The surface covered by this binder lies on a HigA-family addiction module antidote protein from Pseudomonadota, where helices and loops bring together hydrophobic and acidic side chains.

Here is the target: MPKTSRSSTITEPGSASAGFGPAIHPGEILREDYLVPLRLTPYALAKRLRVPRTRIERLAAGRTSVTADTALRLARFFGTTPQFWMNMQASHDLAVAAAATKEELEAIRALEQAA

And here is the starting design, a helical minibinder of 67 residues: DSREEAREMLEWNLAMIEDYRKRYPGSDSAELEARLAWVKEGLKDPNPDKMSEYAIFGAHIRRVVRR

Computed backbone of the complex, before any changes:
């Protein structure tokens, strides 16, 4: 007996990071793909972005999230989209939360719809 | 263009894996093969909307291959 399957596919967020180890904080990308190659300190970047030094230091250390304001400034300065930074933050947060709440999430029954 | 930028990110990821395999012959594993397959699939149709995923994937590769 054929089962009705949903035609629309909902792809889980963070599929690119799934199963490859600890979640990647956007601060690691900032350090390794931008600051280090360009020989920029977090302090120098904060001056360029016109934000408090500690904002960039904490972000680069992985201690705080990329906010929308920071994403817009990073995008303007480095020539990325703001979504580049916000998507990485979302992927990190989902990965951390999924790992921390796995049993509770598995207890939630999916909404079933049959044709 | 953005599609070419996406391709370059994936090519960088591929190069990291290929260099690792050259330095450590016989280090193939199911995990390494899965990473390689993911990069090769992306190269069939580089997508600028996935550039954040490509960067995250590159960081995971870097953690493995820079040791």
């Amino acid at each position: 007996m054929p089962k009705t399957s949903r035609s629309s596919t909902i792809t889980e967020p963070g599929s690119a990071s799934a199963g490859f180890g600890p979640a990647i904080h956007p601060g690691e990308i900032l350090r390794e793909d931008y600051l280090v190659p360009l020989r920029l300190t977090p302090y120098a970047l904060a001056k360029r972005l016109r934000v408090p030094r500690t904002r960039i230091e904490r972000l680069a250390a992985g201690r705080t999230s990329v906010t929308a304001d920071t994403a817009l400034r990073l995008a303007r300065f480095f020539g990325t989209t703001p979504q580049f930074w916000m998507n990485m933050q979302a992927s990190h947060d989902l990965a951390v939360a999924a790992a921390a709440t796995k049993e509770e999430l598995e207890a939630i029954r999916a909404l079933e719809q049959a044709a | 263009d953005s599609r070419e930028e996406a391709r370059e990110m994936l090519e960088w990821n591929l190069a990291m894996i290929e260099d690792y395999r050259k330095r450590y012959p016989g280090s193939d594993s199911a995990e390494l093969e899965a990473r390689l397959a993911w990069v090769k699939e992306g190269l069939k149709d580089p997508n600028p909307d996935k550039m954040s995923e490509y960067a995250i994937f590159g960081a995971h590769i870097r953690r493995v291959v820079r040791r």

The structures were all modeled, so take every effect on binding as a prediction rather than a measurement.

## Mutant 1

We begin in the binder's third helix, with E53M+H60I+R63Y. E53 had no steady partner, but H60 lay against target F20 and I24, while R63 touched I24, hydrogen-bonded to the P22 backbone and formed a salt bridge with E28. The predicted effect was strongly negative. The binder could not be placed reliably; losing R63's polar bonds may have mattered, but no mutation was tested alone.

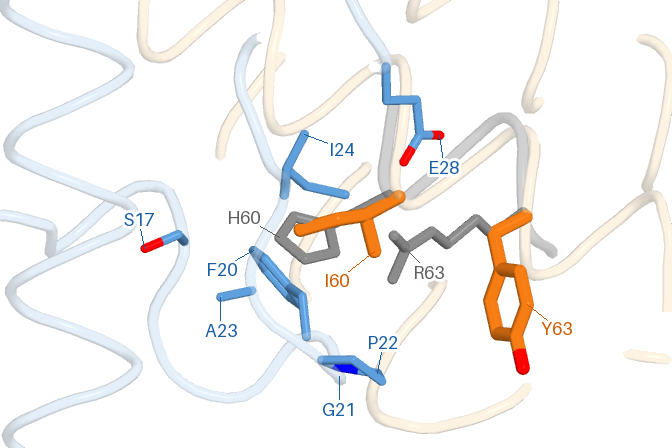
H60I+R63Y near target F20, P22, I24 and E28, with old side chains gray, new ones orange and target residues blue. In every panel, a dashed line is a polar contact in that particular model; a bond that most other predictions lack is treated as absent in the text.

## Mutant 2

On the same helix, R62N replaced an arginine that formed salt bridges with target E28 and D33 and leaned on E32. This mutant was expected to be a far weaker binder. No dependable pose emerged, perhaps because short, neutral asparagine cannot complement that acidic patch.

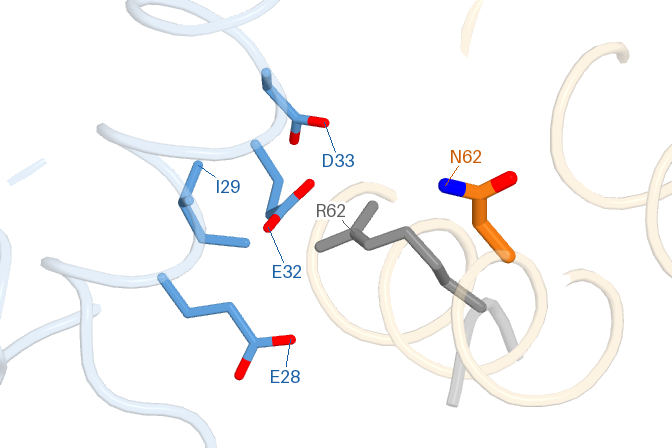
R62N beside target E28, E32 and D33.

## Mutant 3

What about R62L, with leucine facing those same acids? Its predicted effect was also sharply negative, and its placement uncertain. Hydrophobic bulk apparently could not substitute for arginine's charge and reach.

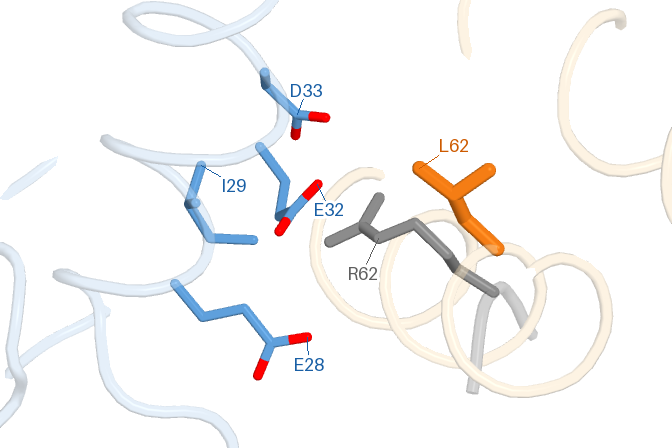
R62L beside target E28, E32 and D33.

## Mutant 4

M51A trimmed a third-helix methionine that only grazed target F84. Predicted binding was essentially unchanged, so the starting design stayed. Alanine settled against F84 as the binder shifted, while R35 left target F20 and R63 lost its bond to target P22, possibly offsetting that closer fit.

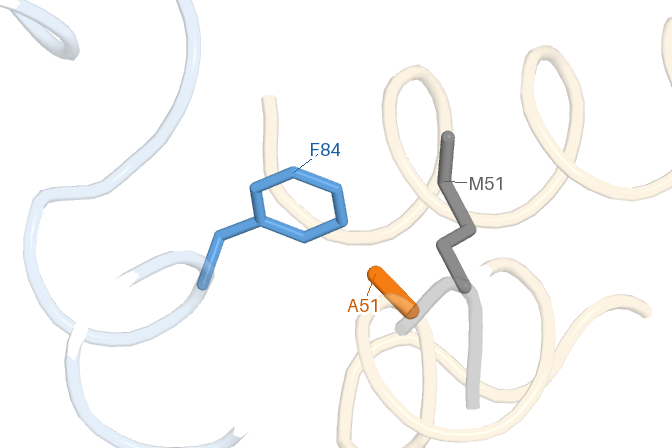
M51A next to target F84.

## Mutant 5

Next door, S52L enlarged a serine resting on target F84. A weaker binder was expected. Leucine reached target N87 and M88, and the binder moved, gaining some contacts but separating I56 from target I24 and M88, and R35 from target F20. The extra bulk probably disturbed the fit.

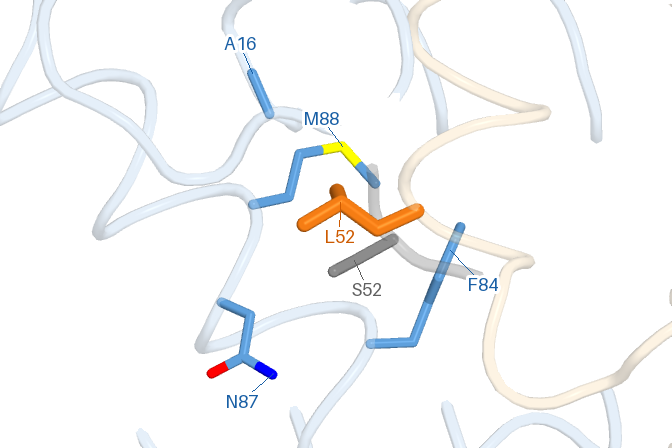
S52L among target F84, N87 and M88.

## Mutant 6

One turn along, A55V altered another small residue touching target F84. Here the predicted effect was negative. Valine contacted both F84 and target I29, but binder R62 lost its salt bridge to E28, suggesting that added size came at a neighbor's expense.

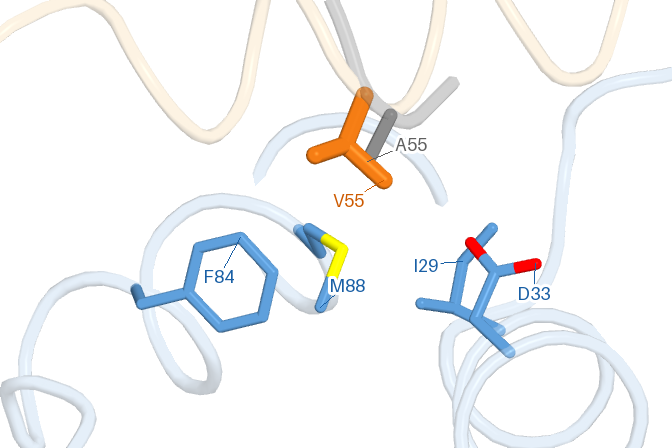
A55V near target I29, D33 and F84.

## Mutant 7

Now to the second helix, where R35L replaced an arginine lying against target F20. The predicted effect was positive, making this the best design so far. Leucine kept that contact, and in a shifted pose binder E31 and A34 joined it, while S52 traded packing against target F84 for a hydrogen bond to its backbone. A nonpolar side chain plausibly suited F20's aromatic ring better.

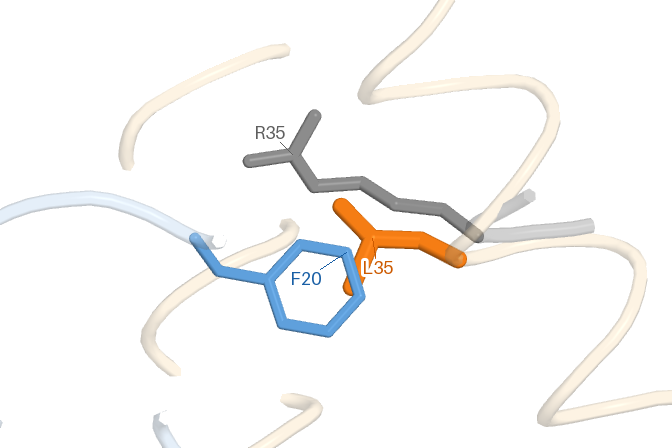
R35L against target F20.

## Mutant 8

With L35 carried forward, D49K reversed the charge of a loop residue touching target T9. The predicted effect was neutral, and the mutation was dropped. Lysine found no lasting partner, so that contact seemed dispensable.

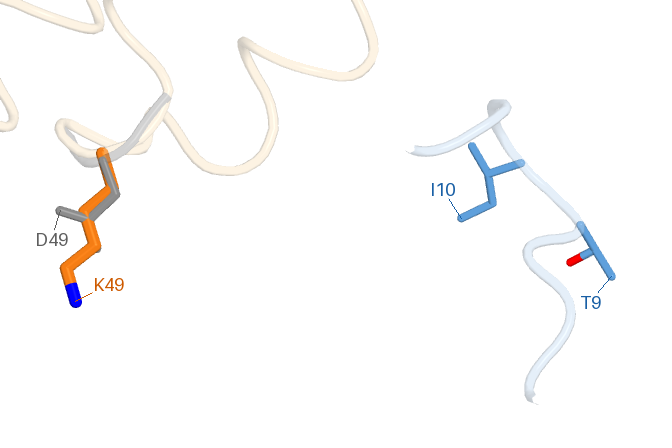
D49K near target T9 and I10.

## Mutant 9

E31H changed a second-helix glutamate that now rested on target F20. Expected binding hardly moved, and glutamate stayed. Histidine kept the contact and hydrogen-bonded to F20's backbone, but binder H60 lost a hydrogen bond to target S17, perhaps an even trade.

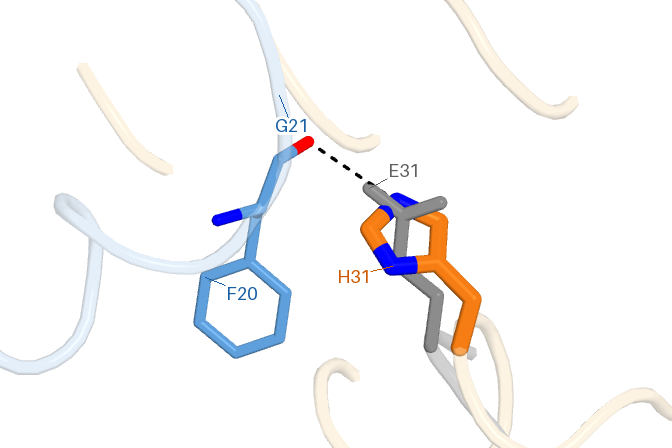
E31H beside target F20 and G21.

## Mutant 10

In the first helix, W12K replaced a tryptophan with no consistent target contact. This was expected to be a stronger binder, and K12 joined L35 in the best design so far. Lysine formed a salt bridge with target D33, which likely outweighed the contact lost between binder E53 and target A16.

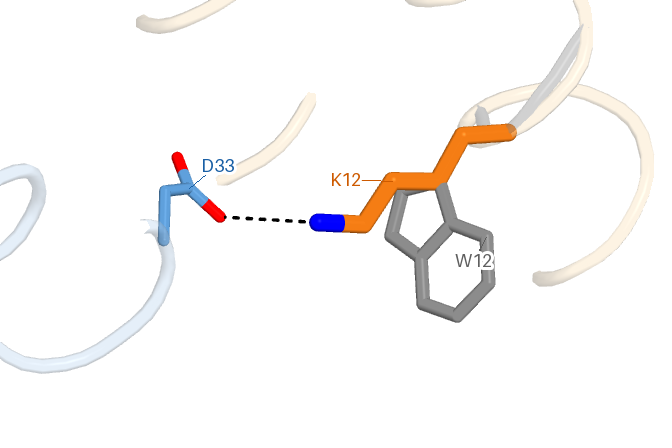
W12K facing target D33.

## Mutant 11

L35A+S52Q+I56V spanned the second and third helices. On the target, the leucine had touched F20, the serine had bonded to the F84 backbone, and the isoleucine had covered I24 and M88. The predicted effect was heavily negative. Alanine lost F20, valine kept only M88, and glutamine reached N87 and M88. As the pose shifted, binder E31, A34 and F57 also left F20. Lost hydrophobic packing was a likely cause, though no single mutation can be blamed.

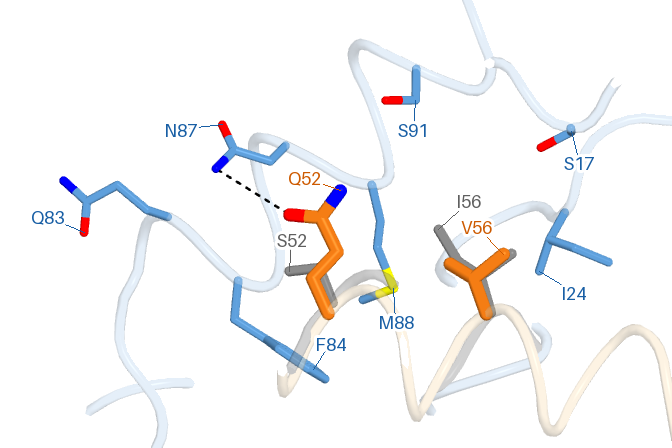
S52Q+I56V among target I24, F84, N87 and M88.

## Mutant 12

D1Q+W38V+F57I changed the binder's first residue, which had no stable partner, a second-helix tryptophan touching target P13, and a third-helix phenylalanine touching P13 and F20. Together they had a positive predicted effect, and all three entered the best design so far. Glutamine hydrogen-bonded to target T81, isoleucine nestled against target I10 and F20, and valine merely brushed that pair. Either the new bond or the repacking could have helped.

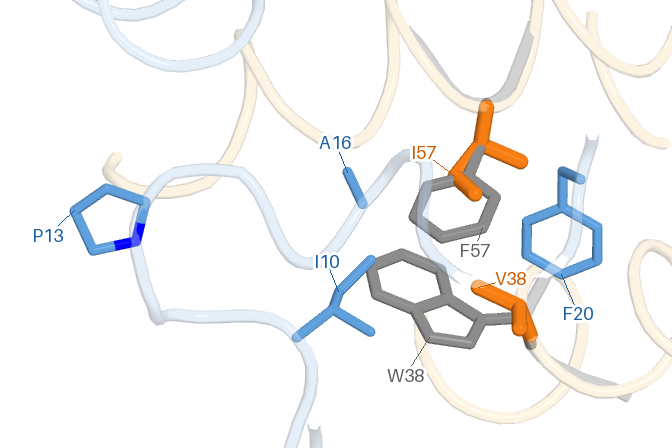
W38V+F57I near target I10, P13 and F20.

## Mutant 13

R62Q brings us back to the third-helix arginine, now leaning on target E32 and paired with D33. A much weaker binder was expected. Glutamine held no steady contact, and the binder sat differently. As with asparagine and leucine, the missing positive charge was the likely problem.

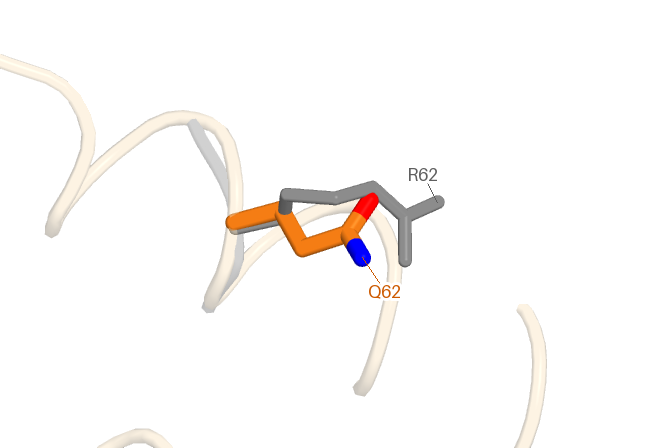
R62Q, with the earlier binder laid onto the new pose and no target residue near enough to draw.

## Mutant 14

M51I+I56E+A59L altered three third-helix residues: methionine on target F84, isoleucine on target A16, I24 and M88, and alanine on I24. The predicted effect was large and negative. In a different pose, the new isoleucine skimmed target L38, glutamate met F84, and leucine contacted I24, I29, F84 and M88. A charge on this hydrophobic face, crowding by leucine, or both may have displaced the helix.

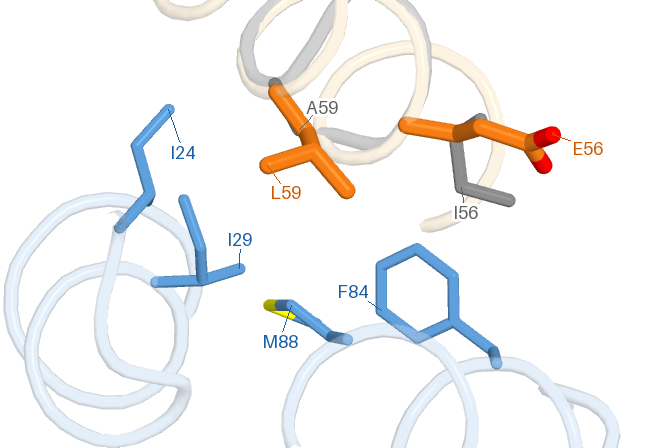
I56E+A59L among target I24, I29, F84 and M88.

## Mutant 15

A59V changed only that alanine against target I24. The result was expected to be a far weaker binder. Yet valine kept I24 and added target E28 and I29, and binder Q1 and R62 gained contacts too. Those contacts do not explain the drop; possibly a branched side chain fitted this helical position poorly.

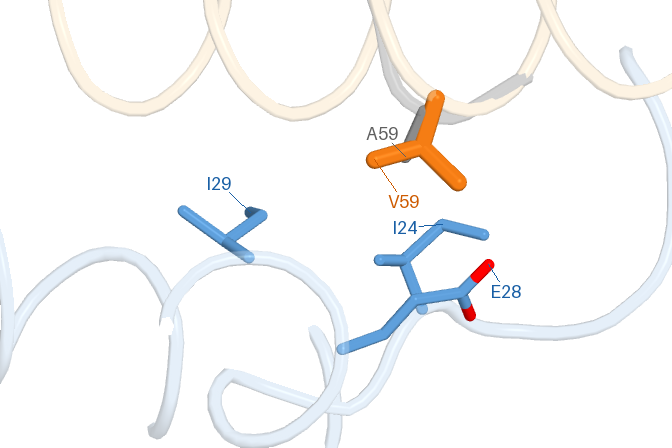
A59V beside target I24, E28 and I29.

## Mutant 16

Q1N shortened the terminal glutamine that touched and hydrogen-bonded to target T81. Predicted binding stayed about level, and glutamine was retained. Asparagine made the same contacts, so either amide seemed adequate.

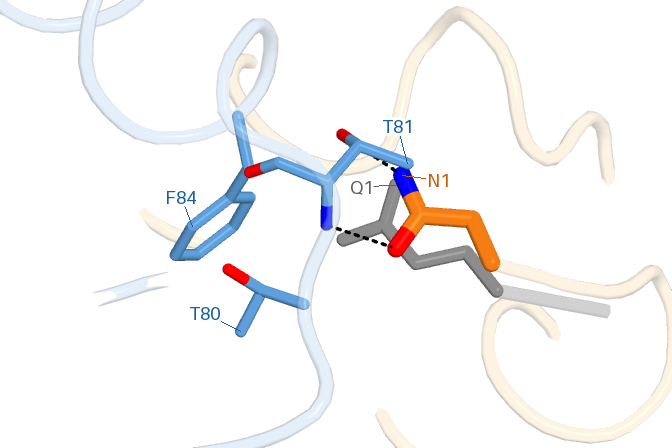
Q1N near target T80, T81 and F84.

The best design overall carried D1Q+W12K+R35L+W38V+F57I and was expected to be a far stronger binder than the start.

Here is its sequence: QSREEAREMLEKNLAMIEDYRKRYPGSDSAELEALLAVVKEGLKDPNPDKMSEYAIIGAHIRRVVRR

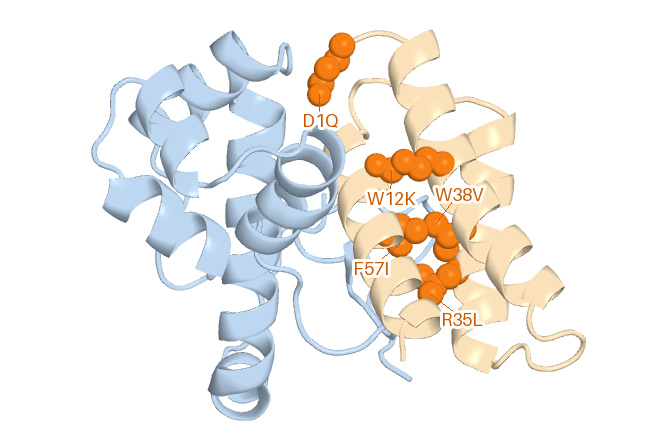
The final complex, with the target pale blue, the binder pale orange and side chains that differ from the start as orange spheres.

So what did this target want? The predictions favored a hydrophobic center, with binder I56 on target I24 and M88, and binder L35 and I57 around target F20, where binder H60 added packing and hydrogen bonds. Beside it, they favored long, positive side chains, binder K12, R62, R63 and R66, facing target E28, E32 and D33. The evidence was clearest for R62, where every neutral replacement tried was costly.

They also favored small residues at binder positions 52, 55 and especially 59, where larger ones touched more of the target yet were predicted to bind more weakly. Avoid that bulk, avoid neutralizing R62, and, on the less direct evidence of combined mutations, be wary of shrinking L35, shrinking or charging I56, or replacing H60 and R63.